Client: The target is the bacterial phosphoribosylformylglycinamidine synthase subunit PurS.

Target sequence: MKEFKVKVEVRLKPVVLDPQGKSVLSALANLGFEEVHDARVGKLIELRIKDGSAEGVRNRVDEMCRKLLSNPVIEDFVVNIEE

Starting minibinder: GYKFEFEFKSKNVILDLKLEDNILFISYANKRHIGYPDEADFKFKLKGEEAEDAIEILEAIIEDLEEQGEEEYEEAIEKLEELLEYVEEVYESQ

In silico complex, binder last:
């Protein structure tokens, strides 16, 4: 069994309104950063996983994303594995 | 024209589907995810790119429900597939 470091990037699909991004945009404007026209907020989830192979890790993390770490209706995810 | 209505509610899932006058309304929440926002509302005019977007969203909901427990959501999945078939026919007829 080997330990793998995994980074999961989760972002809203483009069609989905981002209320947190709108709040960031408003706050930036109030601080004088009015050149910002849009802001999107995502998640970076870092995992440490014991498994026999990187392929095994990818399969399990993909399942974690579909079941919990992302909502496939509103989000896309990208999995990066460090060996 | 074609009308479709379906509501589903469980402990973690809210699904509301309404199609009238070629406008599809979708409301979906699944509290089992740590996603944000918790609930999403969609409105699609079933024409061109919006019809394609509607297909993508319907497929995503079906996949999400299948991953969470296909047997528990069998009726909802069946209704979603019925609606998806209609939307695909509309899209391909354009």
């Amino acid at each position: 069994m080997k330990e793998f470091k995994v980074k999961v990037e989760v972002r809203l699909k483009p069609v989905v309104l981002d209320p947190q991004g709108k709040s960031v945009l408003s706050a930036l404007a109030n601080l004088g950063f009015e050149e910002v026209h849009d802001a999107r907020v995502g998640k970076l989830i870092e995992l440490r996983i014991k498994d026999g192979s990187a392929e095994g890790v990818r399969n399990r993390v993909d399942e974690m994303c579909r079941k919990l770490l992302s909502n496939p209706v509103i989000e896309d995810f990208v999995v990066n594995i460090e060996e | 024209g074609y009308k479709f209505e379906f509501e589903f509610k469980s402990k973690n899932v809210i699904l509301d589907l309404k199609l009238e006058d070629n406008i599809l309304f979708i409301s979906y929440a699944n509290k089992r995810h740590i996603g944000y926002p918790d609930e999403a509302d969609f409105k699609f005019k079933l024409k061109g790119e919006e019809a394609e977007d509607a297909i993508e969203i319907l497929e995503a909901i079906i996949e999400d429900l299948e991953e969470q427990g296909e047997e528990e959501y069998e009726e909802a999945i069946e209704k979603l597939e019925e609606l998806l078939e209609y939307v695909e026919e509309v899209y391909e007829s354009q």

Consultant: All structures here, and all verdicts on whether binding rises, falls or holds, are computed rather than measured.

Client: What happens with R32I and D64E in the binder?

Consultant: That design ranks worse. Loop residue R32 only grazes target K67 and L68, while D64, in the first helix, rests against target P72 and V73. The variant has no reliable predicted pose, so the cause is unclear. The starting design remains the parent sequence.

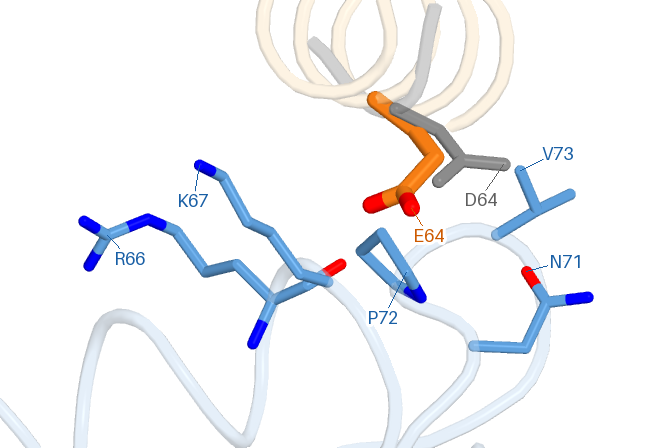
D64E is overlaid on the earlier pose near target R66, P72 and V73, with the old side chain gray, the new one orange and target residues blue. Only one of the repeated predictions is pictured each time, with dashes for its possible hydrogen bonds; only those that persist from model to model count as bonds in the text.

Client: How about P37M with A60E?

Consultant: Predicted affinity decreases. Loop residue P37 lies against target L12 and I74, and helical A60 against target V73. The new contacts are uncertain, but a longer chain or a charge may fit these nonpolar spots poorly.

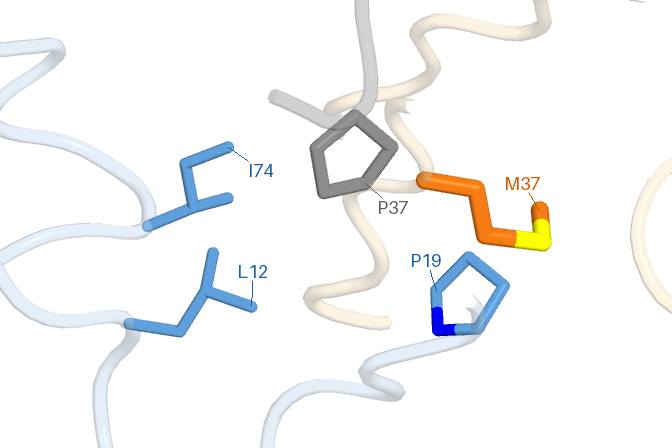
P37M is shown with target L12, P19 and I74.

Client: And E56Q with I61T, both in the first helix?

Consultant: Predicted affinity is about unchanged, so the parent sequence stays. E56 has no consistent contact, and Q56 merely brushes target K13. The smaller threonine loosens the packing of position 61 against target V73, at no evident net cost.

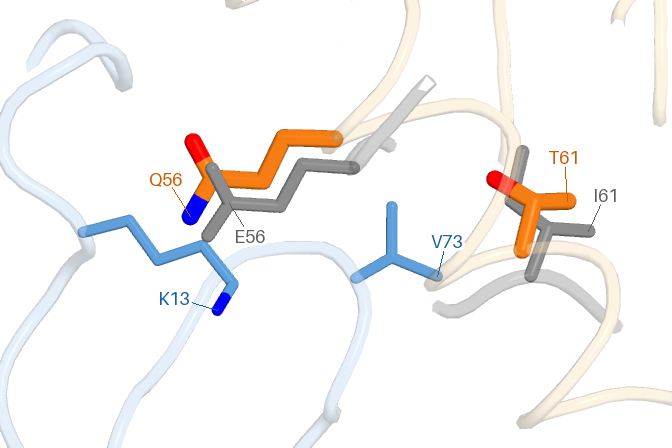
I61T and E56Q appear beside target K13 and V73.

Client: What do the loop substitutions I34A and P37L do?

Consultant: They are computed to be unfavorable. I34 touches target L68 and L69, and its backbone hydrogen-bonds to target K43 and L68. The variant cannot be placed reliably, but alanine would remove most of that side-chain packing, and leucine gives up proline's rigidity.

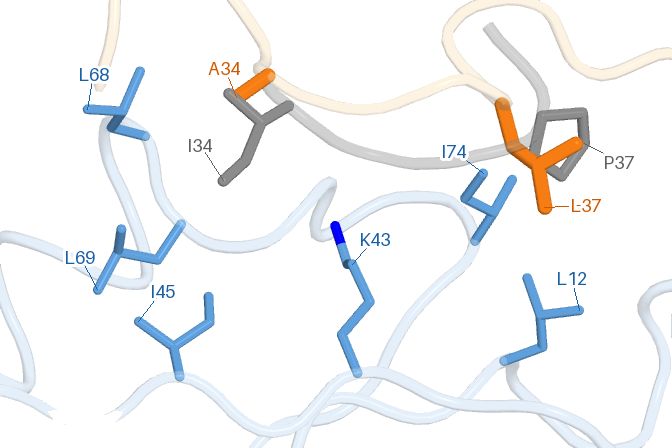
I34A and P37L are drawn with target L12, K43, L68, L69 and I74.

Client: What about G35M plus Q68A?

Consultant: The pair is predicted to destabilize the complex. Loop residue G35 skims target K43 and E75, and helical Q68 hydrogen-bonds to the backbone of target K67. No dependable pose emerges; methionine may crowd the loop, and alanine's side chain cannot hydrogen-bond.

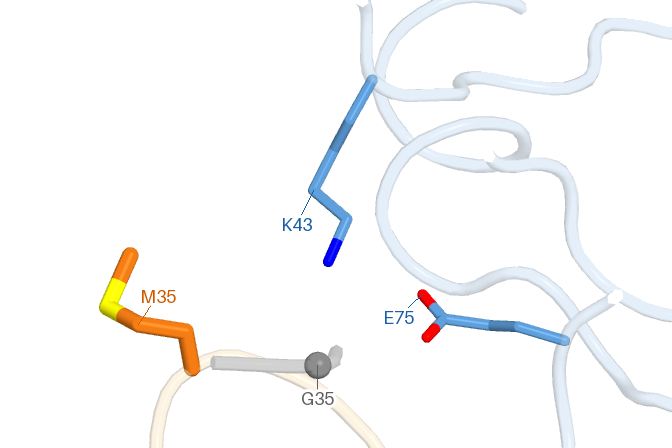
G35M is superimposed on the earlier pose beside target K43 and E75.

Client: And P37V with D64N?

Consultant: Predicted affinity is lower. Without a trustworthy pose, the fate of their contacts with target L12, I74, P72 and V73 is unknown. Three different replacements of P37 now accompany a loss, which suggests proline suits this loop, although none occurs alone.

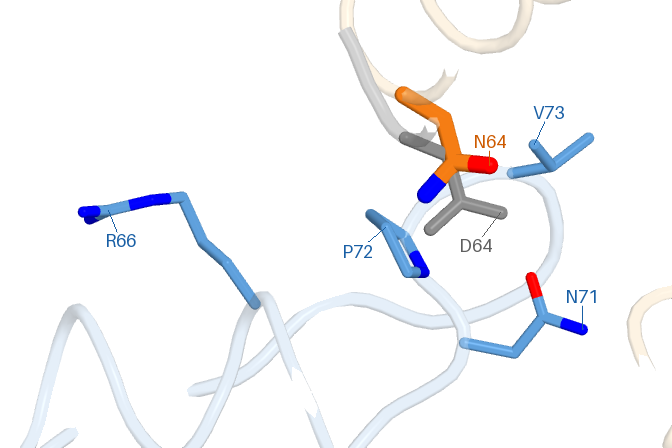
D64N is shown near target R66, N71, P72 and V73.

Client: How do H33Y and I34F fare in the loop?

Consultant: This design ranks far better and becomes the parent sequence. Y33 keeps histidine's contacts with target K67, N71 and P72, and trades the packing and hydrogen bond at target S70 for contact with L68. F34 keeps both backbone hydrogen bonds and rests on target L68, no longer L69. The larger rings may cover this target loop better.

Elsewhere, binder A40 gains target I74, and binder D41 gains packing and a backbone hydrogen bond with target L17. Binder F42 leaves target V73, binder D64 leaves target P72, and binder E67 loses its salt bridge to target R66, so the interface seems to resettle.

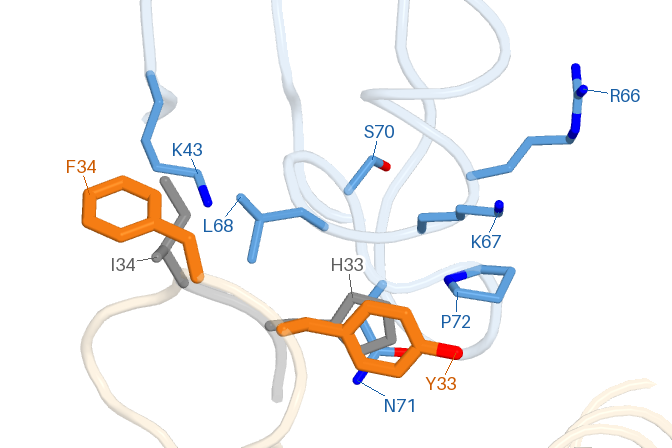
H33Y and I34F appear with target K43, K67, L68, N71 and P72.

Client: What if Y33H restores the histidine, alongside F42M in the fourth strand?

Consultant: It ranks about the same, and neither is kept. H33 regains the hydrogen bond to the backbone of target S70 but loses K67 and L68. M42 holds target V15 and V16, without phenylalanine's contact with I74. This hints that F34 matters more than Y33, unless methionine masks a loss.

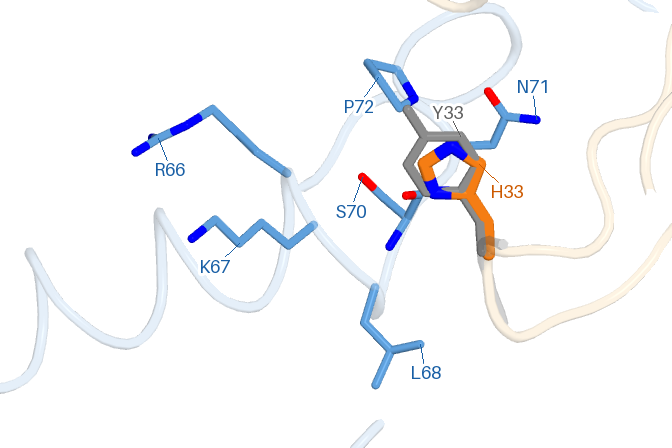
Y33H is drawn with target K67, L68, S70, N71 and P72.

Client: And the other reversal, F34I, with F44V?

Consultant: Predicted affinity decreases sharply. I34 retains the backbone hydrogen bonds and touches target L68 and L69, so its contacts reveal no obvious defect. In the fourth strand, V44 loses the hold F44 has on target V15. Either missing ring could be responsible.

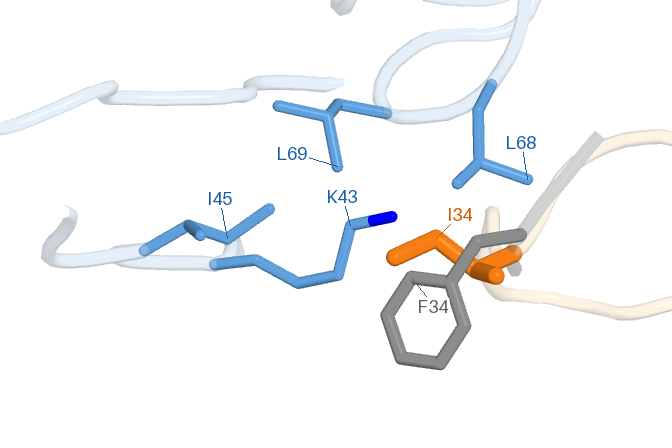
F34I is shown beside target K43, I45, L68 and L69.

Client: What comes of Y33W and Y36L?

Consultant: They are computed to be strongly unfavorable. Loop residue Y36 only brushes target Q20, whereas Y33 nestles against target K67, L68, N71 and P72. Tryptophan may be too bulky there, but no reliable pose confirms that.

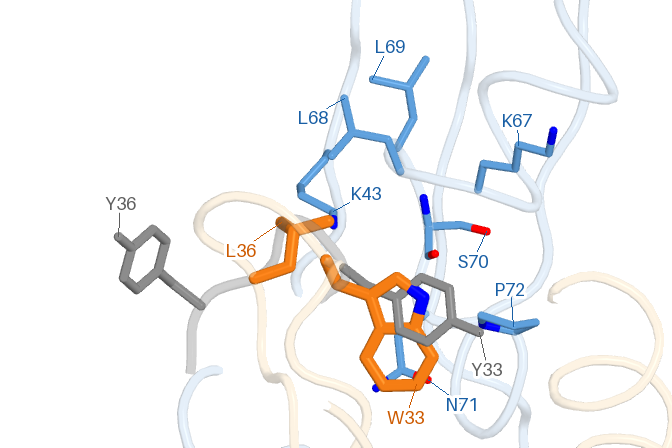
Y33W and Y36L appear with target K43, K67, L68, N71 and P72.

Client: How about R32M, Y33P and D53L together?

Consultant: That design ranks far worse, and its placement is uncertain. In the parent sequence, R32 is marginal to the interface and helical D53 touches target V15. Proline removes the ring of Y33 and restricts the backbone, a plausible cause that cannot be separated from the other two.

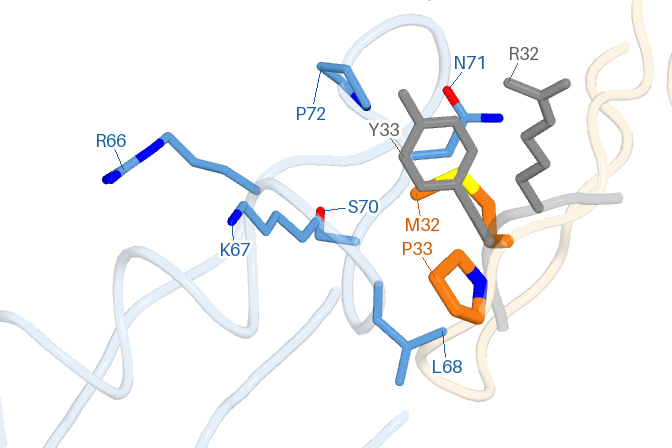
Y33P and R32M are laid over the earlier pose near target K67, L68, N71 and P72.

Client: And Y28F, in the third strand, with Y33K?

Consultant: Predicted affinity is much lower. F28 meets target V73 just as tyrosine does. K33 hydrogen-bonds to the backbones of target R66 and K67 but packs only against N71, and binder D41 loses its packing with target L17. The new hydrogen bonds apparently cannot replace a ring's broad contact.

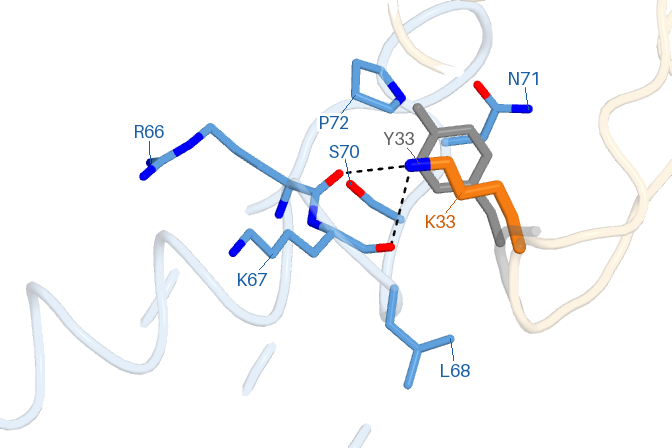
Y33K is shown with target R66, K67, L68, N71 and P72.

Client: What does F34I do when paired with I61V?

Consultant: The pair is predicted to destabilize the complex greatly. I34 keeps its contacts with target L68 but loses the hydrogen bond to target K43, and binder D53 leaves target V15. V61 still reaches target V73. Two large losses now share F34I, which points to phenylalanine without isolating it.

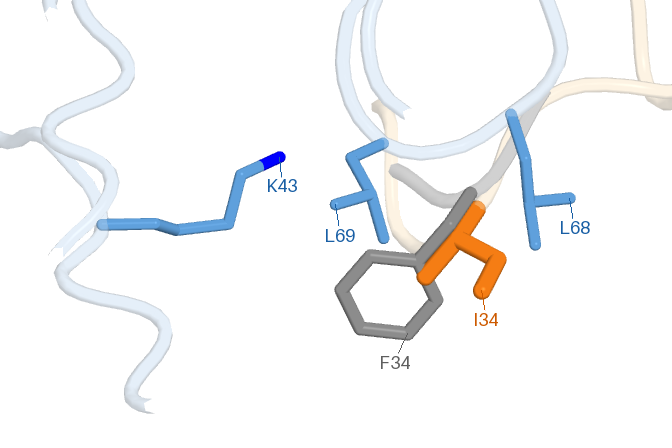
F34I is drawn near target K43, L68 and L69.

Client: What about Y36F and D53N?

Consultant: The design ranks worse. F36 grazes target K43 and E75 as well as Q20, and N53 rests on target V15 as aspartate does. These contacts do not explain the decline.

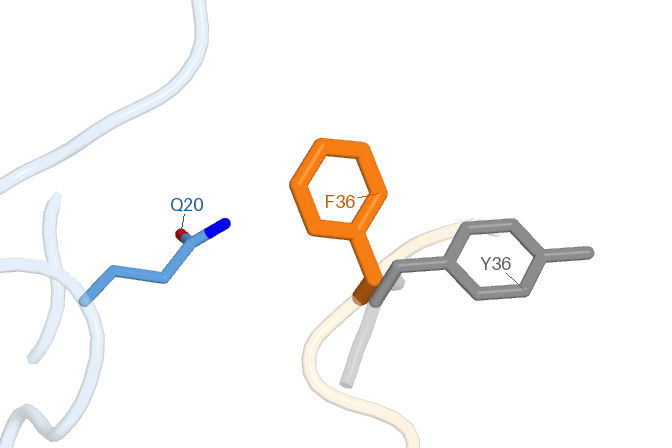
Y36F appears beside target Q20.

Client: And Y36G with F42I?

Consultant: Predicted affinity increases, making this the parent sequence. G36 swaps a faint contact with target Q20 for faint ones with K43 and E75. I42 keeps target V15 and V16 but drops I74, and binder D53 loses target V15. The contacts offer no clear reason for the gain; perhaps glycine lets the loop relax.

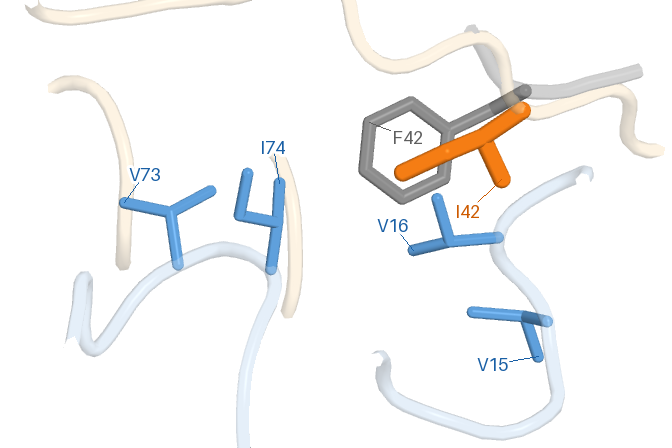
F42I is shown with target V15, V16, V73 and I74.

Client: How do I57K and A60N fare in the first helix?

Consultant: They are computed to be unfavorable. I57 only skims target V73, and K57 hydrogen-bonds to its backbone, but N60 loses most of alanine's packing on that valine. Polar groups may pay for shedding water beside this nonpolar side chain.

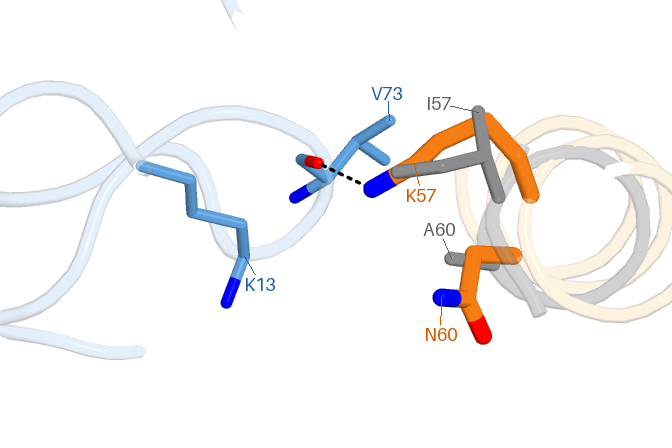
I57K and A60N are drawn with target K13 and V73.

Client: What happens with R32K, D41N and I42M?

Consultant: Predicted affinity is higher, and all three are kept. K32 grazes target K67 and L68 like arginine. N41 keeps the backbone hydrogen bond with target L17 but loses the packing. M42 still covers target V15 and V16, and binder D53 regains target V15. Flexible methionine may fit more comfortably than isoleucine, but no single substitution can be credited.

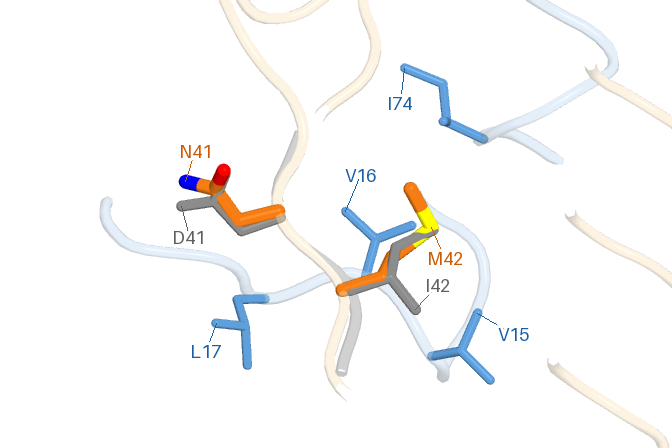
D41N and I42M appear with target V15, V16, L17 and I74.

Client: Which design is best overall?

Consultant: That one, which ranks far better than the start and has a confidently predicted interface. It carries R32K, H33Y, I34F, Y36G, D41N and F42M.

Final sequence: GYKFEFEFKSKNVILDLKLEDNILFISYANKKYFGGPDEANMKFKLKGEEAEDAIEILEAIIEDLEEQGEEEYEEAIEKLEELLEYVEEVYESQ

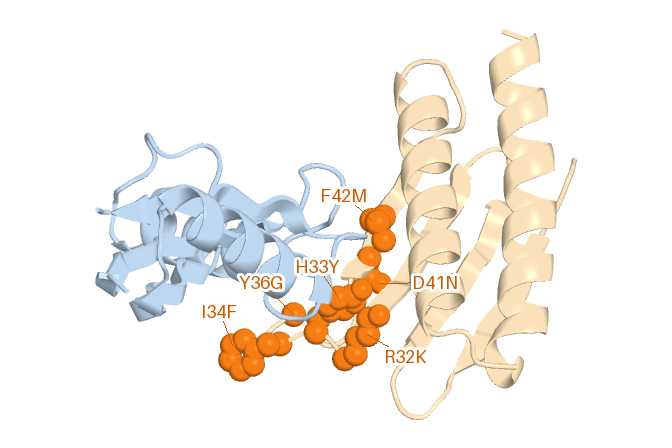
The whole final complex shows the target in pale blue and the binder in pale orange, with side chains that differ from the start as orange spheres.

Client: So what does this target want from a binder?

Consultant: The predictions favor nonpolar packing and backbone hydrogen bonds along two target loops, though each preference is inferred from combined substitutions. Against the target stretch from K67 to I74, they favor phenylalanine at binder position 34, with its backbone bonded to target K43 and L68, and tyrosine or histidine at 33. Binder P37 covers target L12 and I74, while binder Y28, A60, I61 and D64 surround target V73.

At the other loop, the backbone of binder residue 41 pairs with target L17. A hydrophobic side chain such as methionine at 42 covers target V15 and V16, and binder F44, D53 and I57 add to the contact with V15. Binder position 36 can do without a side chain.

The predictions disfavor designs that shrink binder F34 or F44, replace P37, put tryptophan, proline or lysine at 33, or put a larger polar residue at 60. Trading packing for extra side-chain hydrogen bonds brings no predicted benefit here.